Interviewer: A proline in one helix of our target has several binder side chains gathered around it. The target is the flagellar biosynthesis repressor FlbT from Parvularcula, possibly just one domain, and the binder is a 94-residue minibinder.

The target sequence is: MSGGLTLTLRPGEKFLVGGNLIQNGPRRSSVRICDDGVFVLRLSDALHPEEVTTPVRRAYHVAQMILATETSVEEGQTDLIDRLTQLCSIFEGTPEESLLARCLACAEEARFYGVLMGLKSLFTVEDRLLQTGVADDTYAAKCAIAGRR

The starting binder is: MSRWSRILEKFGYFDRESDEYKIEFLLSRIAYLMRERKIKRFSGELSEEDRREIVREVRELAREIREIIRRSGGKLGRKRKRFKRMVEKYERSL

This is the structural model for those sequences.
């Protein structure tokens, strides 16, 4: 019972449905996307290229490109599954492991919006891990600097 | 020493000079420009100057990606074809 995706839209908010631009009217509104295979991306959820620098965000960006129809599902899905498999290995034994396993299952089932939202919830965790690693080596220091913009 | 450093190195975070990383960054720039063009076009905010500049920038980025692909040979593995197809798709959409 997936029930589809419900979006609460701000006045004038822009988003993509199947790669096509949709703009909400002048008032707050709500829409439900009833079919499971419809690709939706809020433009406010799109990462800027300068933000695509860390493992979770790089996986997020693949899901973003699929949902925006900027890469093929066949090739994007393969890339995303590979990245999510690697992330599952990185987070093995952590509280985040189960969320990443669900993201991987979503990707395997071509439910890319679920992948996007799941990975978005990990941004704060990723930032904390990279900040914790700053004291440990030079690469972590560079990542922390890049992440401060 | 943190095991995080080893894990990040394994996934390429210590080598931002890799050809794969460079291509992915350039593709994300193209995707951003194409999306920006679409948004401005439908909101009536796309000037002819903006349109020409986006076209020029996308073509320059596409050319740079192709040069990197050419120089990389077989090192990109399965991603080589994906990158080529993405660039071709973007250029057809200009």
């Amino acid at each position: 019972m997936s029930g589809g995706l419900t979006l609460t839209l701000r006045p004038g908010e822009k988003f993509l449905v199947g790669g096509n631009l949709i703009q909400n009217g002048p008032r707050r509104s709500s829409v439900r996307i009833c079919d499971d295979g419809v690709f939706v991306l809020r433009l406010s959820d799109a990462l800027h290229p300068e933000e695509v620098t860390t493992p979770v965000r790089r996986a997020y960006h693949v899901a973003q490109m699929i949902l925006a129809t900027e890469t093929s599902v066949e090739e994007g899905q393969t890339d995303l599954i590979d990245r999510l498999t690697q992330l599952c290995s990185i987070f093995e034994g952590t509280p985040e492991e189960s969320l990443l396993a669900r993201c991987l299952a979503c990707a395997e089932e071509a439910r890319f919006y679920g992948v996007l939202m799941g990975l978005k919830s990990l941004f704060t965790v990723e930032d904390r891990l990279l900040q914790t690693g700053v004291a440990d080596d030079t690469y972590a220091a560079k990542c922390a600097i890049a992440g401060r913009r | 020493m943190s095991r995080w450093s080893r894990i990040l190195e394994k996934f390429g975070y210590f080598d931002r000079e890799s050809d794969e990383y460079k291509i992915e960054f350039l593709l994300s720039r193209i995707a951003y420009l194409m999306r920006e063009r679409k948004i401005k076009r439908f909101s009536g905010e796309l000037s002819e100057e903006d349109r020409r500049e986006i076209v020029r920038e996308v073509r320059e980025l596409a050319r740079e990606i192709r040069e990197i692909i050419r120089r990389s040979g077989g090192k990109l593995g399965r991603k080589r074809k994906r990158f080529k197809r993405m660039v071709e798709k973007y250029e057809r959409s200009l």

How do they meet?

Designer: That proline, Pro49, lies against the binder's second helix. The first helix covers target Ile90, Leu129 and Tyr139, and the fourth brings basic side chains to target Glu75 and Asp79. All the structures and effects I describe are computed predictions, and real binding may differ.

Interviewer: Each mutant is compared with the incumbent, the best design so far. What does Ser5Met/Phe14Met do?

Designer: Predicted binding is about the same, so the starting design stays. Both positions are in the binder's first helix. Neither serine nor methionine at 5 holds a contact, and Met14 loses the one Phe14 makes with target Tyr139. That aromatic pairing seems dispensable.

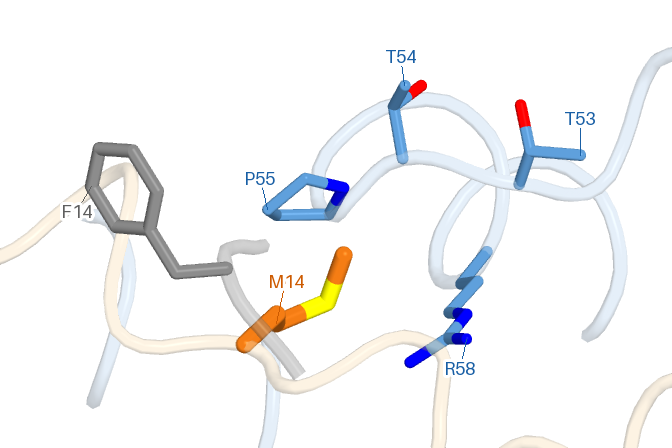
Phe14Met near target Pro55 and Arg58, with the old binder laid onto the new pose, the old side chain gray, the new one orange and target residues blue. Each close-up shows one of several predicted models, with close polar atoms joined by dashes; the text follows the consensus of the predictions, so the two can differ.

Interviewer: And Arg35Glu, in the second helix?

Designer: It is a far poorer predicted binder and is dropped. Binder Arg35 forms a salt bridge with Glu70 on a target loop, while the mutant cannot be placed reliably on the target. Reversing the charge probably turns attraction into repulsion.

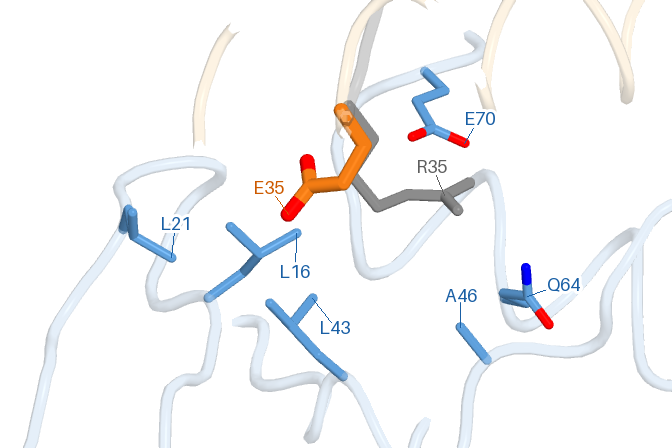
Arg35Glu laid onto the earlier pose, near target Gln64 and Glu70.

Interviewer: What about Ala31Lys, one turn earlier?

Designer: That too is a much poorer predicted binder, so the alanine stays. Binder Ala31 only grazes target Glu70, and with lysine no dependable complex emerges. A positive charge might seem to suit that neighbor, but I suspect there is too little room for a long side chain.

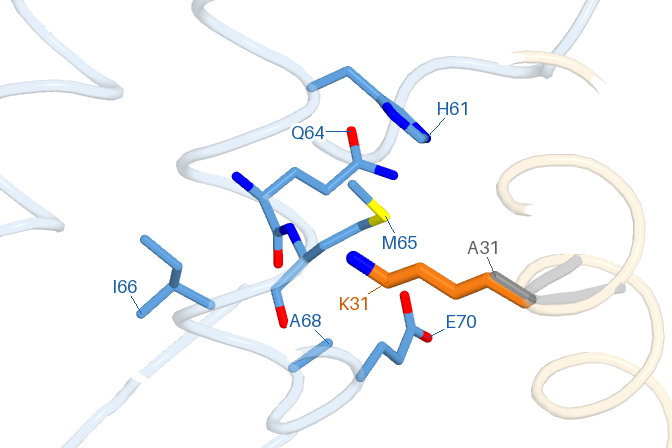
Ala31Lys laid onto the earlier pose, near target His61, Met65 and Glu70.

Interviewer: How does Tyr21His fare?

Designer: It comes out a far poorer predicted binder and is discarded. Tyr21, in the binder's second helix, rests against target Arg58, whereas the mutant's placement is uncertain. Tyrosine offers arginine a broad, electron-rich face, and the smaller histidine ring may be an inadequate replacement.

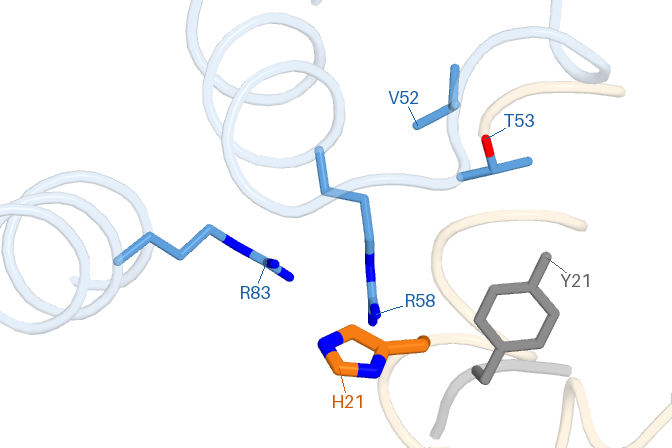
Tyr21His laid onto the earlier pose, near target Val52, Thr53 and Arg58.

Interviewer: What happens with Tyr13Leu/Glu24Tyr/Ser43Trp?

Designer: We get a much poorer predicted binder, leaving the incumbent in place. Binder Tyr13 lies against target Pro55, Glu24 forms salt bridges with target Arg58 and Arg83, and Ser43 brushes target Lys14. The mutant has no trustworthy arrangement to inspect. Losing the acid between those arginines is a plausible cause, but no substitution is isolated.

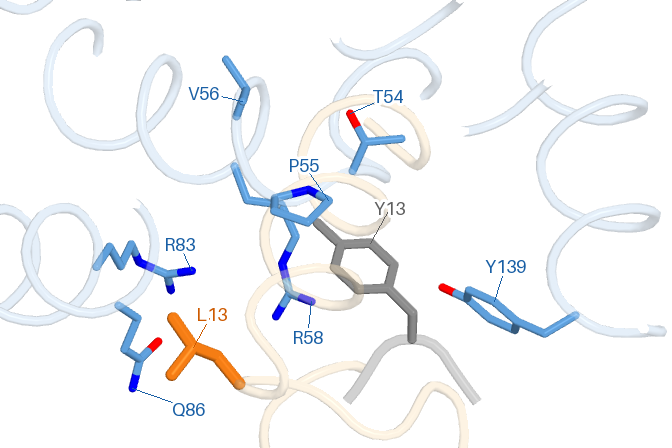
Tyr13Leu laid onto the earlier pose, near target Pro55, Arg58 and Tyr139.

Interviewer: And Glu9Ile/Ser43Asp?

Designer: This is a better predicted binder and becomes the incumbent. Asp43, in the binder's second helix, turns serine's glancing contact into a salt bridge with Lys14 on a target strand. Position 9, in the first helix, has no lasting contact before or after. Elsewhere, binder Arg3 reaches target Thr94, Ile7 reaches target Phe91, and Arg16 hydrogen-bonds to the backbone of target Thr53. The new charge pair is an appealing explanation, though either substitution could contribute.

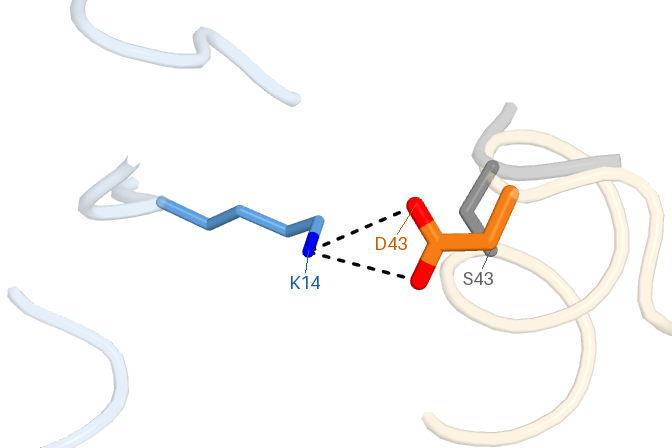
Ser43Asp beside target Lys14.

Interviewer: What does Arg29Met do on that background?

Designer: It makes a better predicted binder and is carried forward. Arg29, in the binder's second helix, now only skims target Pro49, whereas methionine settles against it. A flexible, nonpolar side chain probably suits the proline ring better than a charged one. The binder also shifts, bringing its Ala31 and Tyr90 against target Glu70 while giving up the recent contacts with Phe91 and the Thr53 backbone.

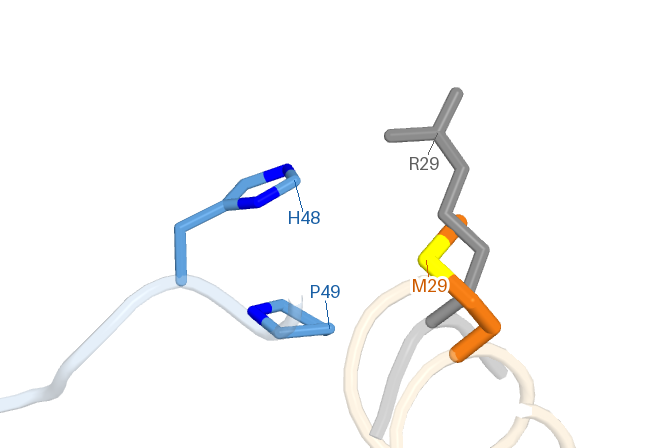
Arg29Met beside target His48 and Pro49.

Interviewer: What comes of Trp4Ala/Ser5Ala/Ser28Gly?

Designer: A better predicted binder results, and it takes over as incumbent. In the binder's first helix, Trp4 covers target Ile90 and Leu129, which Ala4 only brushes, but Ala5 meets Leu129 where serine has no stable contact. In the second helix, Gly28 trades serine's contact with target Pro49 for a light touch on Pro49 and His61.

The binder moves again: its Arg3 hydrogen-bonds to the backbone of target Ser89 and Ile90, and its Leu8 reaches target Phe91. Less bulk may let the helices seat more comfortably, but the credit belongs to the set.

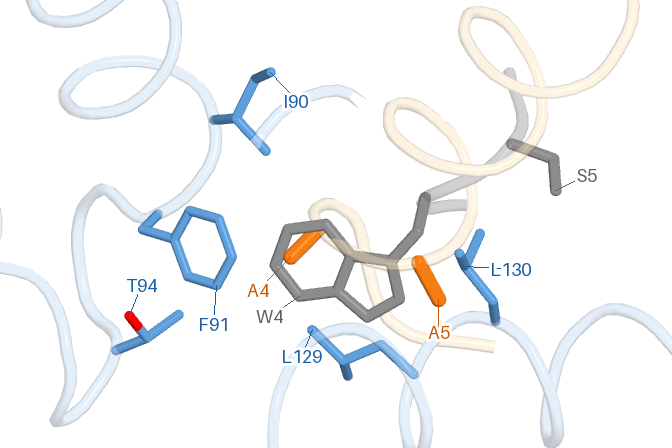
Trp4Ala and Ser5Ala near target Ile90, Phe91 and Leu129.

Interviewer: How about Ile7Val/Tyr13Arg/Arg82Phe?

Designer: As a predicted binder it is roughly level with the incumbent, which stays. Binder Val7 keeps isoleucine's contact with target Ile90. Binder Tyr13 by now lies against target Cys143, while Arg13 meets Tyr139. In the fourth helix, Phe82 still touches target Glu75 but loses arginine's hydrogen bond to that backbone and its salt bridge with target Asp79. Those polar contacts look expendable, unless another substitution compensates.

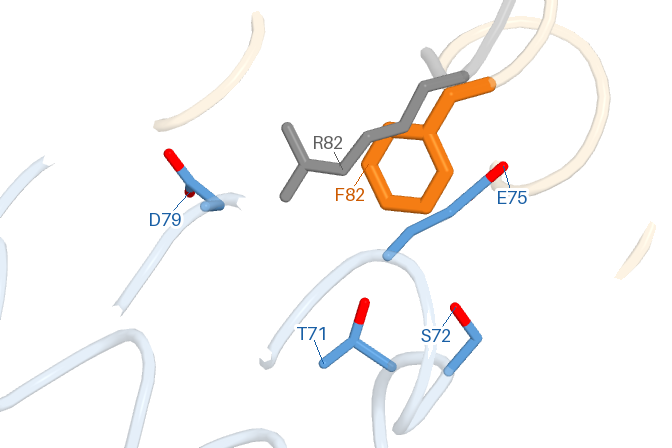
Arg82Phe near target Glu75 and Asp79.

Interviewer: And Arg35Glu/Arg82Phe?

Designer: The pair gives a far poorer predicted binder and is not kept. The binder's salt bridges from Arg35 to target Glu70 and from Arg82 to target Asp79 are both removed, and no reliable complex is predicted. Since Phe82 is tolerated in the previous mutant, Glu35 is the likelier cause.

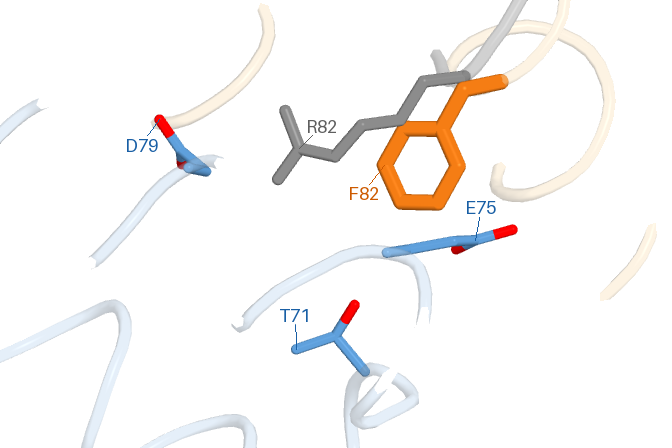
Arg82Phe laid onto the earlier pose, near target Thr71, Glu75 and Asp79.

Interviewer: What about Ile7Val/Arg35Glu/Arg82Phe?

Designer: Again the predicted binder is much poorer, and the incumbent holds. Its placement is too uncertain to say whether Val7 still meets target Ile90. This mutant shares Val7 and Phe82 with the one that came out level, which again points toward the acid facing target Glu70.

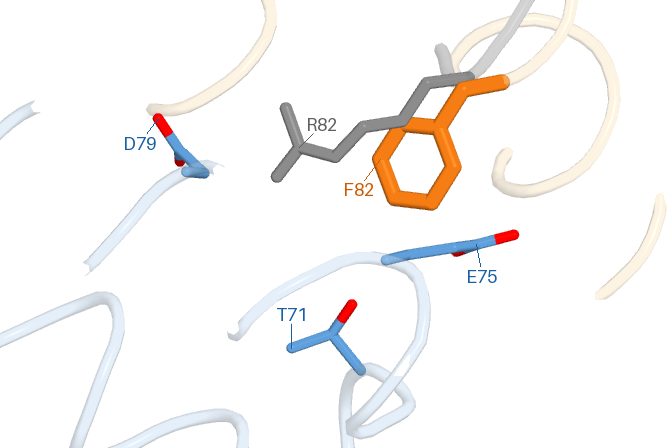
Arg82Phe from this triple mutant laid onto the earlier pose, near target Glu75 and Asp79.

Interviewer: And Arg35Glu alone, on the present incumbent?

Designer: By itself it yields a far poorer predicted binder, so arginine stays. The bridge to target Glu70 goes, and with it any dependable docking. This substitution is enough to account for the two preceding results, and the gains elsewhere do not cushion it.

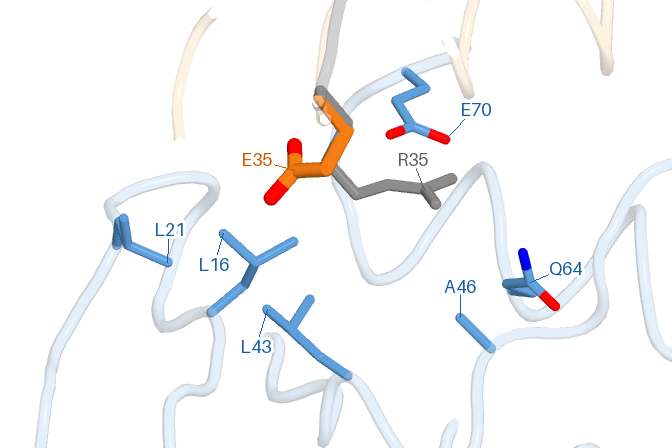
Arg35Glu laid onto the incumbent's pose, near target Leu43, Gln64 and Glu70.

Interviewer: What does Phe14Arg change?

Designer: Very little in predicted binding, and it is not adopted. Phe14, in the binder's first helix, no longer has a persistent target contact, and arginine gains none. That fits the earlier tolerance of methionine here.

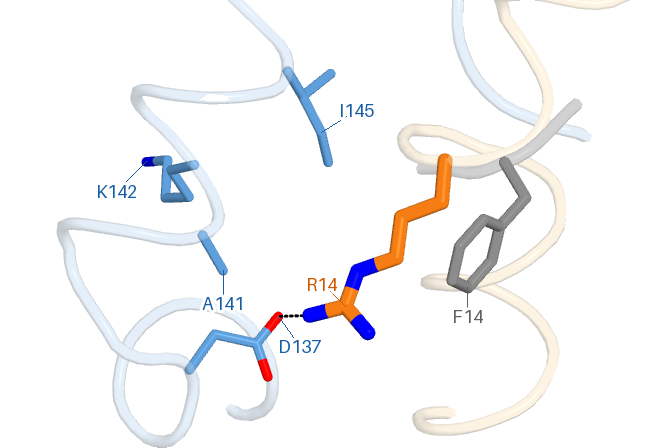
Phe14Arg near target Asp137, Lys142 and Ile145.

Interviewer: How does Ile7Val/Lys10Glu/Phe83Tyr compare?

Designer: It is neither a noticeably better nor a poorer predicted binder, so the incumbent remains. Binder Val7 still meets target Ile90, and position 83 in the fourth helix has no regular target contact with either ring. Glu10, in the first helix, forms a salt bridge with target Lys142 where Lys10 has no partner. The contacts don't explain why that brings no net gain.

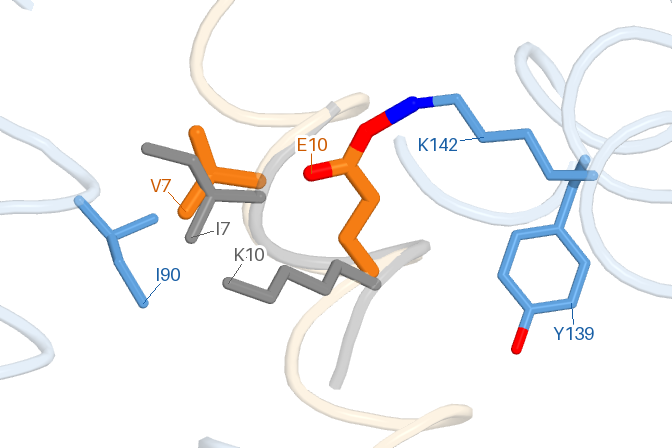
Ile7Val and Lys10Glu near target Ile90, Tyr139 and Lys142.

Interviewer: And Ile7Val/Arg35Glu?

Designer: That one is a far poorer predicted binder and is set aside. In the incumbent, Ile7 meets target Ile90 and Arg35 pairs with target Glu70, while the mutant has no credible placement. Valine is tolerated in mutants that keep Arg35, so I infer that the charge reversal is responsible.

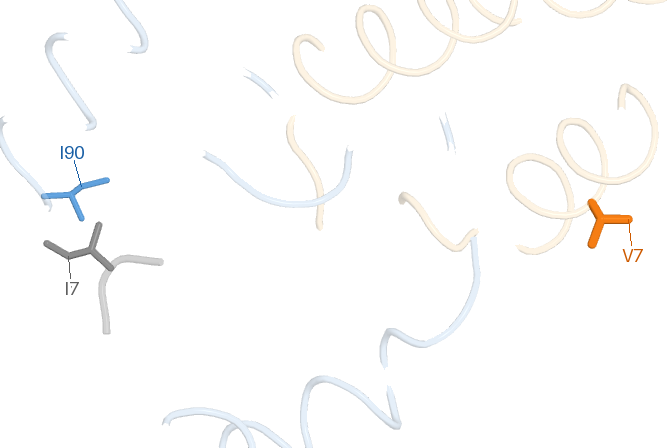
Ile7Val laid onto the earlier pose, beside target Ile90.

Interviewer: Which design is best overall?

Designer: The one carrying Trp4Ala/Ser5Ala/Glu9Ile/Ser28Gly/Arg29Met/Ser43Asp. It is a far better predicted binder than the start, and its interface is modelled with confidence.

Its sequence is: MSRAARILIKFGYFDRESDEYKIEFLLGMIAYLMRERKIKRFDGELSEEDRREIVREVRELAREIREIIRRSGGKLGRKRKRFKRMVEKYERSL

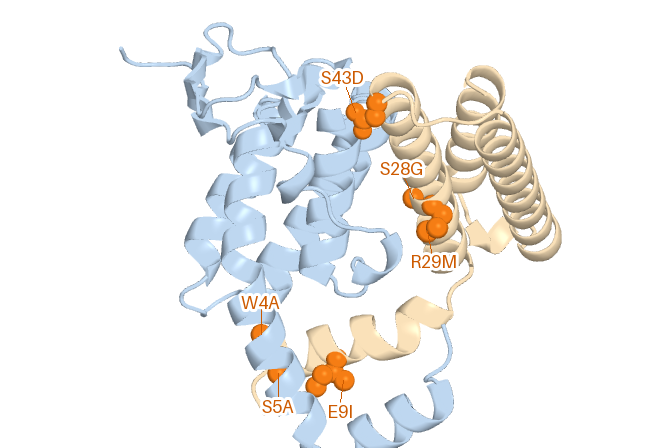
The final complex, with the target pale blue, the binder pale orange and side chains that differ from the start as orange spheres.

Interviewer: So what does this target want from a binder?

Designer: The predictions favor an interface anchored on the second helix. They want arginine at binder position 35 facing target Glu70, tyrosine at 21 against target Arg58, and methionine at 29 on target Pro49, alongside the binder's Phe25 and Tyr32. Acids at 24, for target Arg58 and Arg83, and at 43, for target Lys14, also fit, though neither is tested alone. Binder Ile39 and Phe42 supply nonpolar cover for target Leu21.

On the first helix, they favor aliphatic side chains at 7, 8 and 9 across the target patch of Ile90, Phe91, Leu129 and Tyr139, with small residues at 4, 5 and the second helix's 28 favored as a group. Position 14 is permissive, and the fourth helix's Arg82 appears replaceable.

What they disfavor is glutamate at 35, lysine in place of the small Ala31, and histidine at 21. An extra salt bridge does not guarantee better predicted binding, and the largest hydrophobic side chain is not always the best fit.